Substitutions in a minibinder against 2-isopropylmalate synthase

The target is 2-isopropylmalate synthase from Enterobacteriaceae.

Target sequence: MARIKTAPRQLLDYRTESQADGSLQLWARIQTQDGVITLQGKGNGLLSAAADAIKSRFALTLSIEDYHEHTLGRHSESRSAAYIRCIFRQGASHWGTGIDNDVSRASLQALLNALPVG

Starting binder: MLSAEEEERILRIYKRIVEIYESSDDDEENERRFRQLVAGFSDDVKEQFRANIEQFVAVRRRR

Every structure and outcome here is computed rather than measured, with each effect drawn from comparing predicted interfaces.

According to the structural model, Leu11→Phe/Lys15→Met/Glu19→Leu greatly decreases binding relative to the starting binder, our initial template. Phe11, on the binder's first helix, keeps leucine's contacts with target His68, Tyr83 and Trp95 and also reaches Asp66, Ile84 and Arg85. Met15 keeps lysine's partners, and Leu19 grazes target Leu72. Binder Glu7 gains a salt bridge to target Arg85 but loses its hydrogen bond to Trp95, so the new ring may disturb its neighbors.

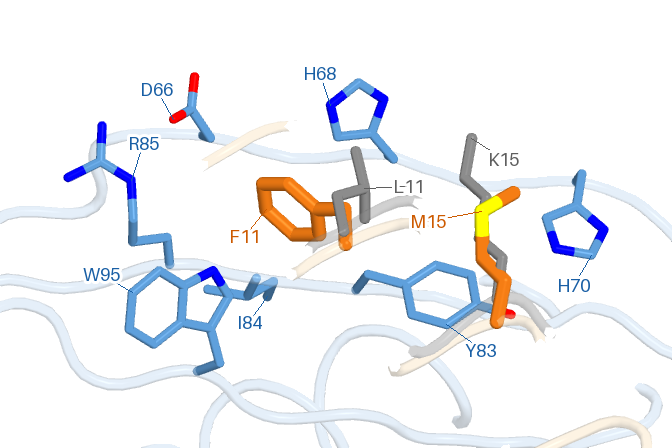
Leu11→Phe/Lys15→Met, with old side chains gray, new ones orange, and target residues including His68, His70, Tyr83 and Trp95 blue. In every panel, a dashed line is a polar contact in that particular model; the discussion ignores those that don't recur across predictions.

The Glu22→Lys/Glu47→Asp/Gln55→Gly candidate is predicted to bind far less strongly than the template, and cannot be placed reliably. Binder Glu22 rests on target Leu72 and pairs with Arg79, which lysine could repel. Positions 47 and 55 have little contact to lose, though glycine may loosen the binder's third helix.

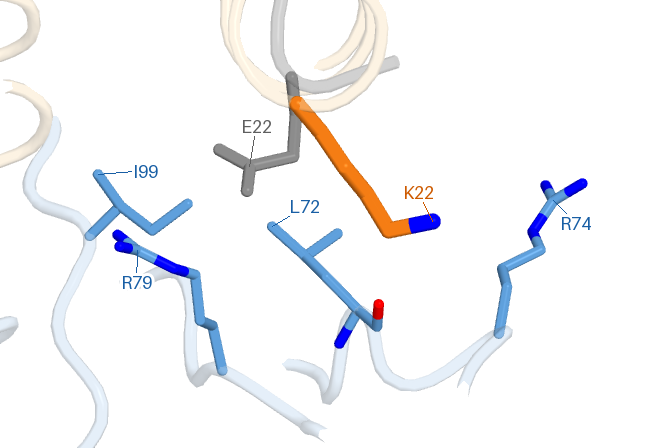
Glu22→Lys beside target Leu72, Arg74, Arg79 and Ile99.

With Asp44→Glu/Gln55→Asn, predicted binding is essentially unaffected, and the template stays. Binder position 44 has no lasting contact either way. Asn55 settles against target Ala7 and Gln109, where glutamine only brushes the surface, but to no evident benefit.

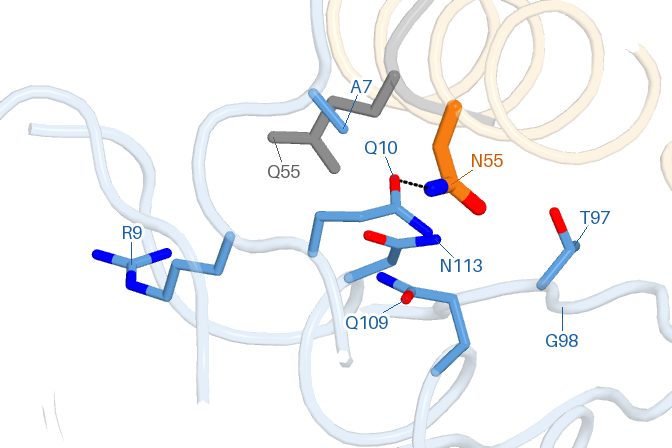
Gln55→Asn near target Ala7, Gln109 and Asn113.

In the model, Glu7→Met/Asn52→Asp/Phe56→His sharply decreases binding, leaving no trustworthy complex. In the template, Glu7 hydrogen-bonds to target Ser93 and Trp95, Asn52 bonds to the backbone of target Trp95, and Phe56 lies against target Ile99. Methionine lacks the carboxylate, aspartate lacks the amide donor, and histidine is more polar than phenylalanine. Any of these could matter.

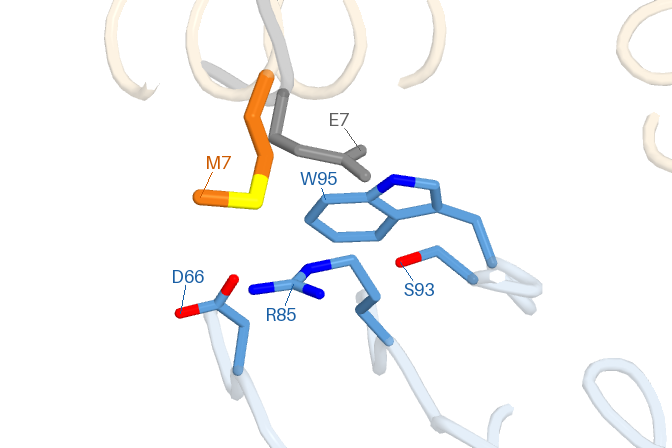
Glu7→Met, overlaid on the template's pose, with target Arg85, Ser93 and Trp95.

The Glu19→Val/Glu22→Gln/Gln48→Leu candidate is expected to bind less strongly than the template. Binder Gln22 touches target Leu72 and Ile99, but the salt bridge to Arg79 is gone, a plausible cost. Binder Val19 only skims target Leu72, and Leu48 loses glutamine's faint contact with target Ser93.

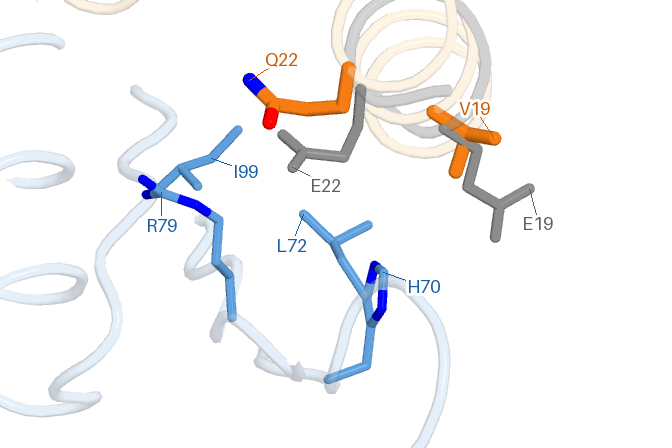
Glu19→Val/Glu22→Gln near target Leu72, Arg79 and Ile99.

With Glu7→Gln/Leu11→Tyr, predicted binding improves, and this candidate becomes the template. Binder Tyr11 sits against target His68, Tyr83 and Trp95, as leucine does. Gln7 keeps the hydrogen bond to target Trp95 but not to Ser93. The binder shifts, and its Val18 leaves target Ile99. Tyrosine may suit the aromatic patch, though the contacts alone do not explain the gain.

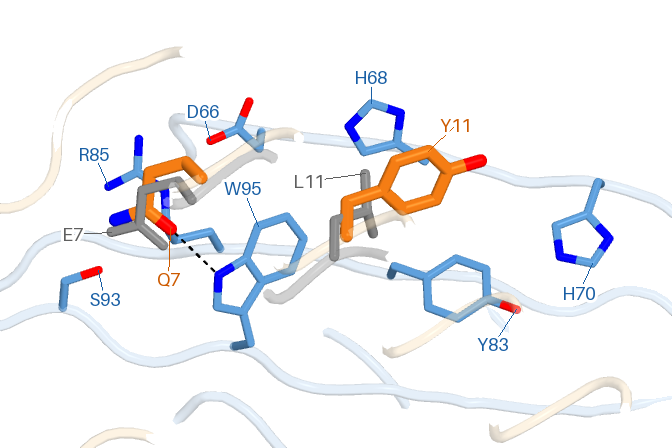
Glu7→Gln/Leu11→Tyr with target His68, Tyr83, Arg85 and Trp95.

The model indicates that Glu54→Asn/Gln55→Tyr increases binding, so both substitutions join the template. Binder Gln55 hydrogen-bonds to target Asn113, whereas Tyr55 spreads across target Thr97, Gly98, Ile99 and Gln109 and bonds to the Ile99 backbone. Binder Asn52 also gains a hydrogen bond to target Thr97. Since Asn54 merely brushes the target's N-terminal stretch, the ring lying along the strand is the likelier contributor, though it is not tested alone.

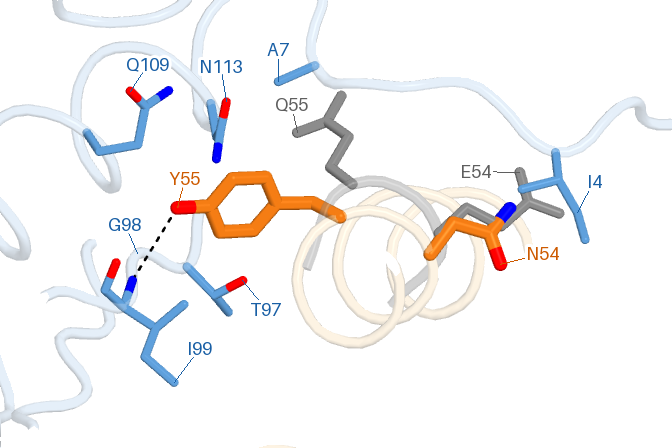
Glu54→Asn/Gln55→Tyr near target Thr97, Gly98, Ile99 and Gln109.

The Leu2→Asn/Gln7→Asp/Tyr11→Leu candidate is modelled as binding more weakly than the template. Binder Asp7 forms a salt bridge with target Arg85 but misses the Trp95 hydrogen bond, perhaps because it is too short. Leu11 retains tyrosine's partners and position 2 remains unengaged, while binder Tyr55 slips off target Thr97 and Gly98.

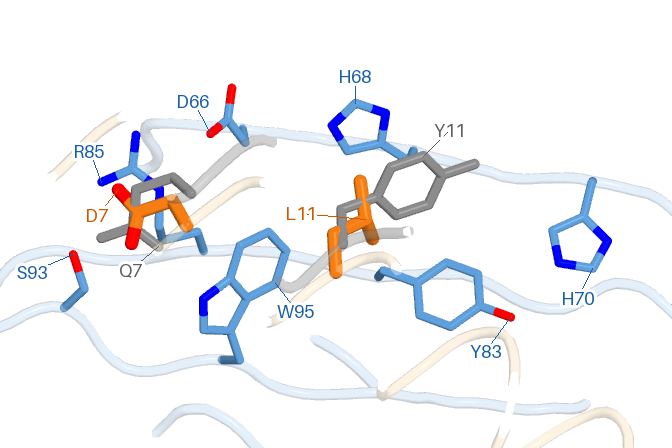
Gln7→Asp/Tyr11→Leu with target His68, Tyr83, Arg85 and Trp95.

With Lys15→Glu/Asn54→Arg, computed binding suffers badly. Binder Lys15 leans on target His70, while Glu15 meets target Tyr83 instead, and Arg54 only grazes target Lys5. Binder Gln48 loses its bond to the target's Trp95 backbone, and binder Val59 leaves target Ile99. Reversing the charge at position 15 may unsettle the wider interface.

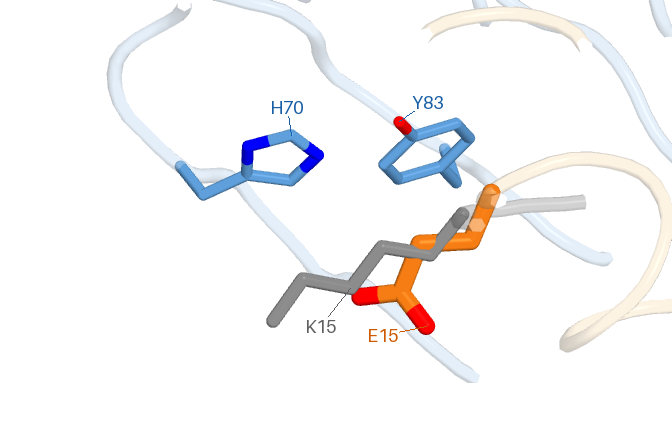
Lys15→Glu beside target His70 and Tyr83.

According to the model, Tyr11→Trp/Gln48→Ala/Phe56→Met greatly decreases binding, and no dependable arrangement emerges. Alanine cannot make binder Gln48's hydrogen bonds to the backbone of target Ser93 and Trp95. Tryptophan may be too bulky for position 11, and Met56 removes a ring that rests on target Ile99.

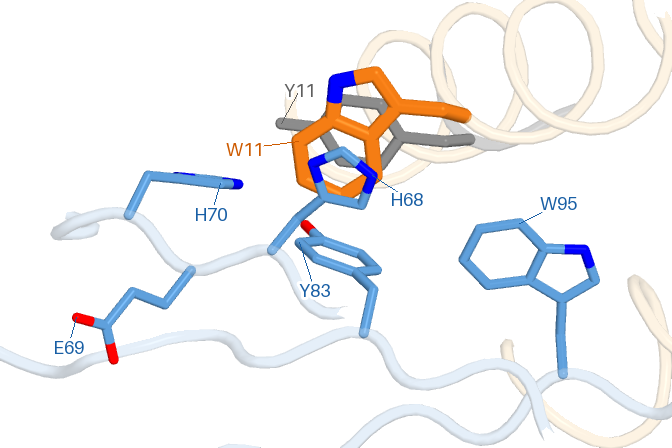
Tyr11→Trp, overlaid on the template's pose, with target His68, His70, Tyr83 and Trp95.

The Tyr11→Leu/Ala58→Arg candidate is predicted to bind less strongly than the template. Leu11 again keeps the same partners, and Arg58 adds contact with target Pro8. Among several rearrangements, binder Lys15, Gln48 and Tyr55 lose contacts with target His70, Ser93 and Thr97, respectively. The smaller residue at position 11 may seat the binder differently.

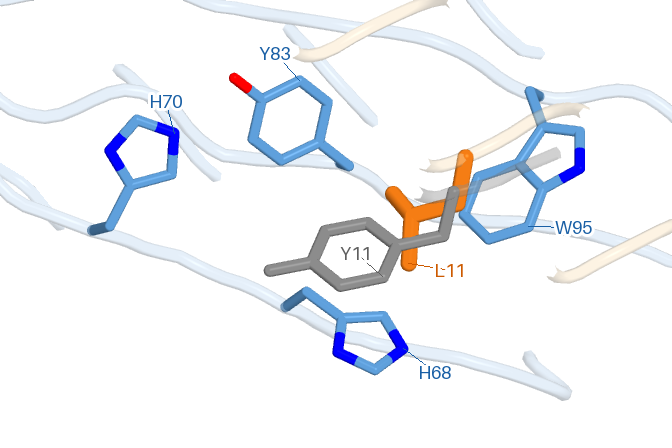
Tyr11→Leu among target His68, His70, Tyr83 and Trp95.

For Gln7→Glu/Ala58→Arg, predicted binding suffers. Binder Glu7 adds a salt bridge to target Arg85 and a hydrogen bond to Ser93, while Arg58 hardly reaches target Thr6. On the third helix, however, Asn52 and Tyr55 stop packing against target Thr97, and Val59 leaves target Ile99. Those losses may outweigh the polar gains.

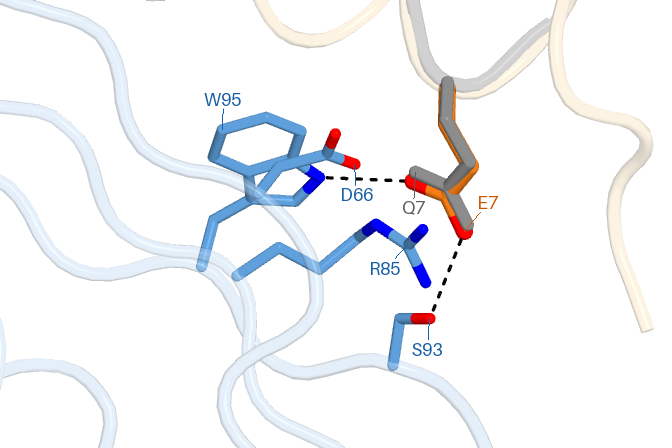
Gln7→Glu near target Arg85, Ser93 and Trp95.

In the model, Gln7→Phe/Tyr55→Arg decreases binding steeply, leaving the binder's placement uncertain. Phenylalanine cannot reproduce glutamine's hydrogen bond to target Trp95. Arginine replaces the flat ring covering target Thr97 through Ile99 with a flexible, charged chain. Either change could be responsible.

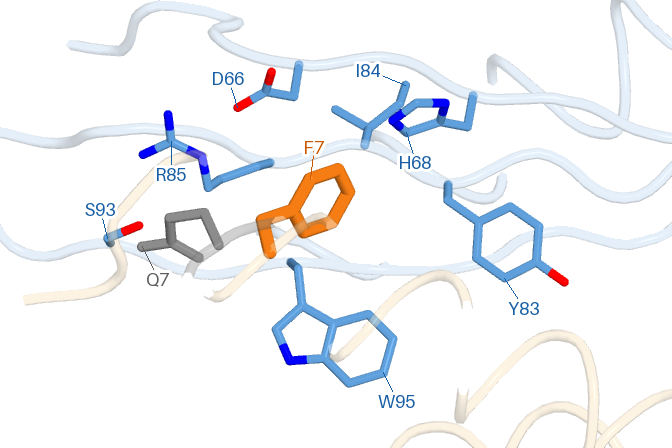
Gln7→Phe with target Tyr83, Arg85, Ser93 and Trp95.

The Gln7→Glu/Tyr14→Leu/Ile17→Leu candidate is predicted to bind more strongly than the template, and replaces it. Binder Glu7 again pairs with target Arg85 and bonds to Ser93 and Trp95, this time with the third helix's packing against target Thr97 intact. Leu14 keeps target Tyr83 but gives up Trp95 and Thr97, and position 17 has no stable target contact before or after. Since Gln7→Glu also appears in a weaker-ranked candidate, the accompanying substitutions seem to matter.

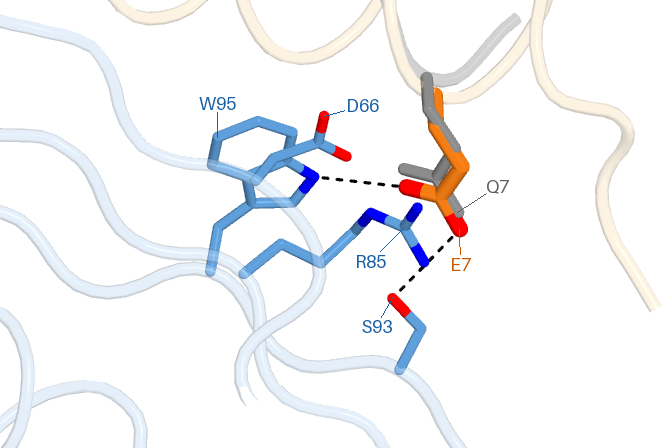
Gln7→Glu beside target Asp66, Arg85, Ser93 and Trp95.

With Glu7→Asp/Tyr11→Leu/Val59→Leu, modelled binding declines. Binder Asp7 retains the salt bridge to target Arg85 but loses the hydrogen bonds to Ser93 and Trp95, suggesting that reach matters as well as charge. Leu11 keeps tyrosine's partners, and Leu59's new contact with target Ile99 does not rescue the candidate.

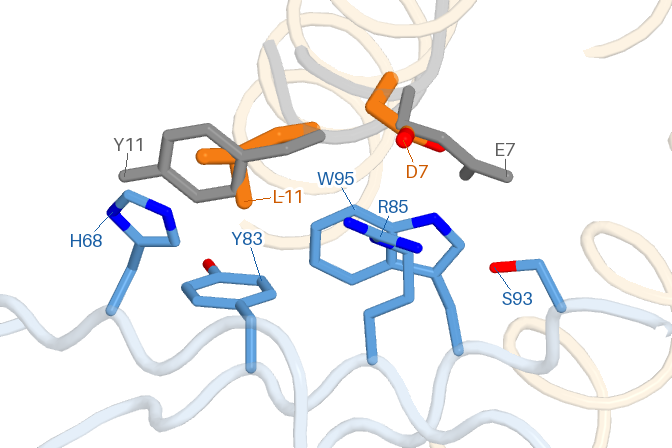
Glu7→Asp/Tyr11→Leu with target His68, Tyr83, Arg85, Ser93 and Trp95.

The model indicates that Glu7→Met/Arg62→His greatly decreases binding. Binder Met7 still touches target Arg85, but without glutamate's salt bridge or hydrogen bonds. His62 loses arginine's hydrogen bond to target Gln10. Removing polar anchors near both ends of the binder chain probably accounts for the drop.

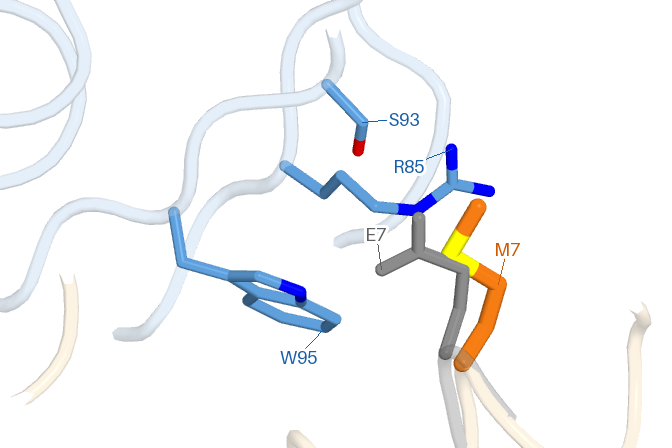
Glu7→Met near target Arg85, Ser93 and Trp95.

The best design overall carries Leu11→Tyr/Tyr14→Leu/Ile17→Leu/Glu54→Asn/Gln55→Tyr, with position 7 back at glutamate. Its interface is modelled confidently, and its predicted binding is far better than the starting binder's.

Final binder: MLSAEEEERIYRILKRLVEIYESSDDDEENERRFRQLVAGFSDDVKEQFRANINYFVAVRRRR

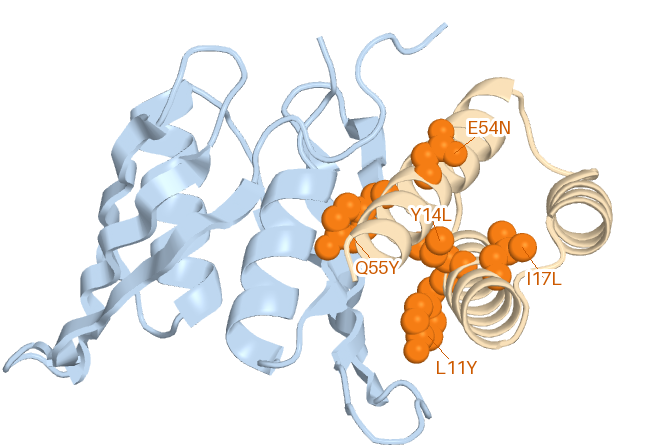
The whole final complex, with the target pale blue, the binder pale orange, and side chains that differ from the start as orange spheres.

The predictions favor a binder that lays its first and third helices across the target's strands, although every candidate combines substitutions, so individual preferences remain inferences. On the first helix, they favor glutamate or glutamine at position 7, able to hydrogen-bond to target Trp95, and tyrosine at 11 against target His68, Tyr83 and Trp95. Leucine suffices at 14. They also favor keeping binder Lys15 by target His70 and Glu22 opposite target Arg79.

On the third helix, the predictions favor amides at 48 and 52 that bond to the target's strand backbone, tyrosine at 55 along target Thr97 through Ile99, phenylalanine at 56 against target Ile99, and arginine at 62 reaching target Gln10. They argue against short or nonpolar side chains at 7, replacing the tyrosines at 11 and 55, reversing the charge at 15 or 22, and placing arginine at 58.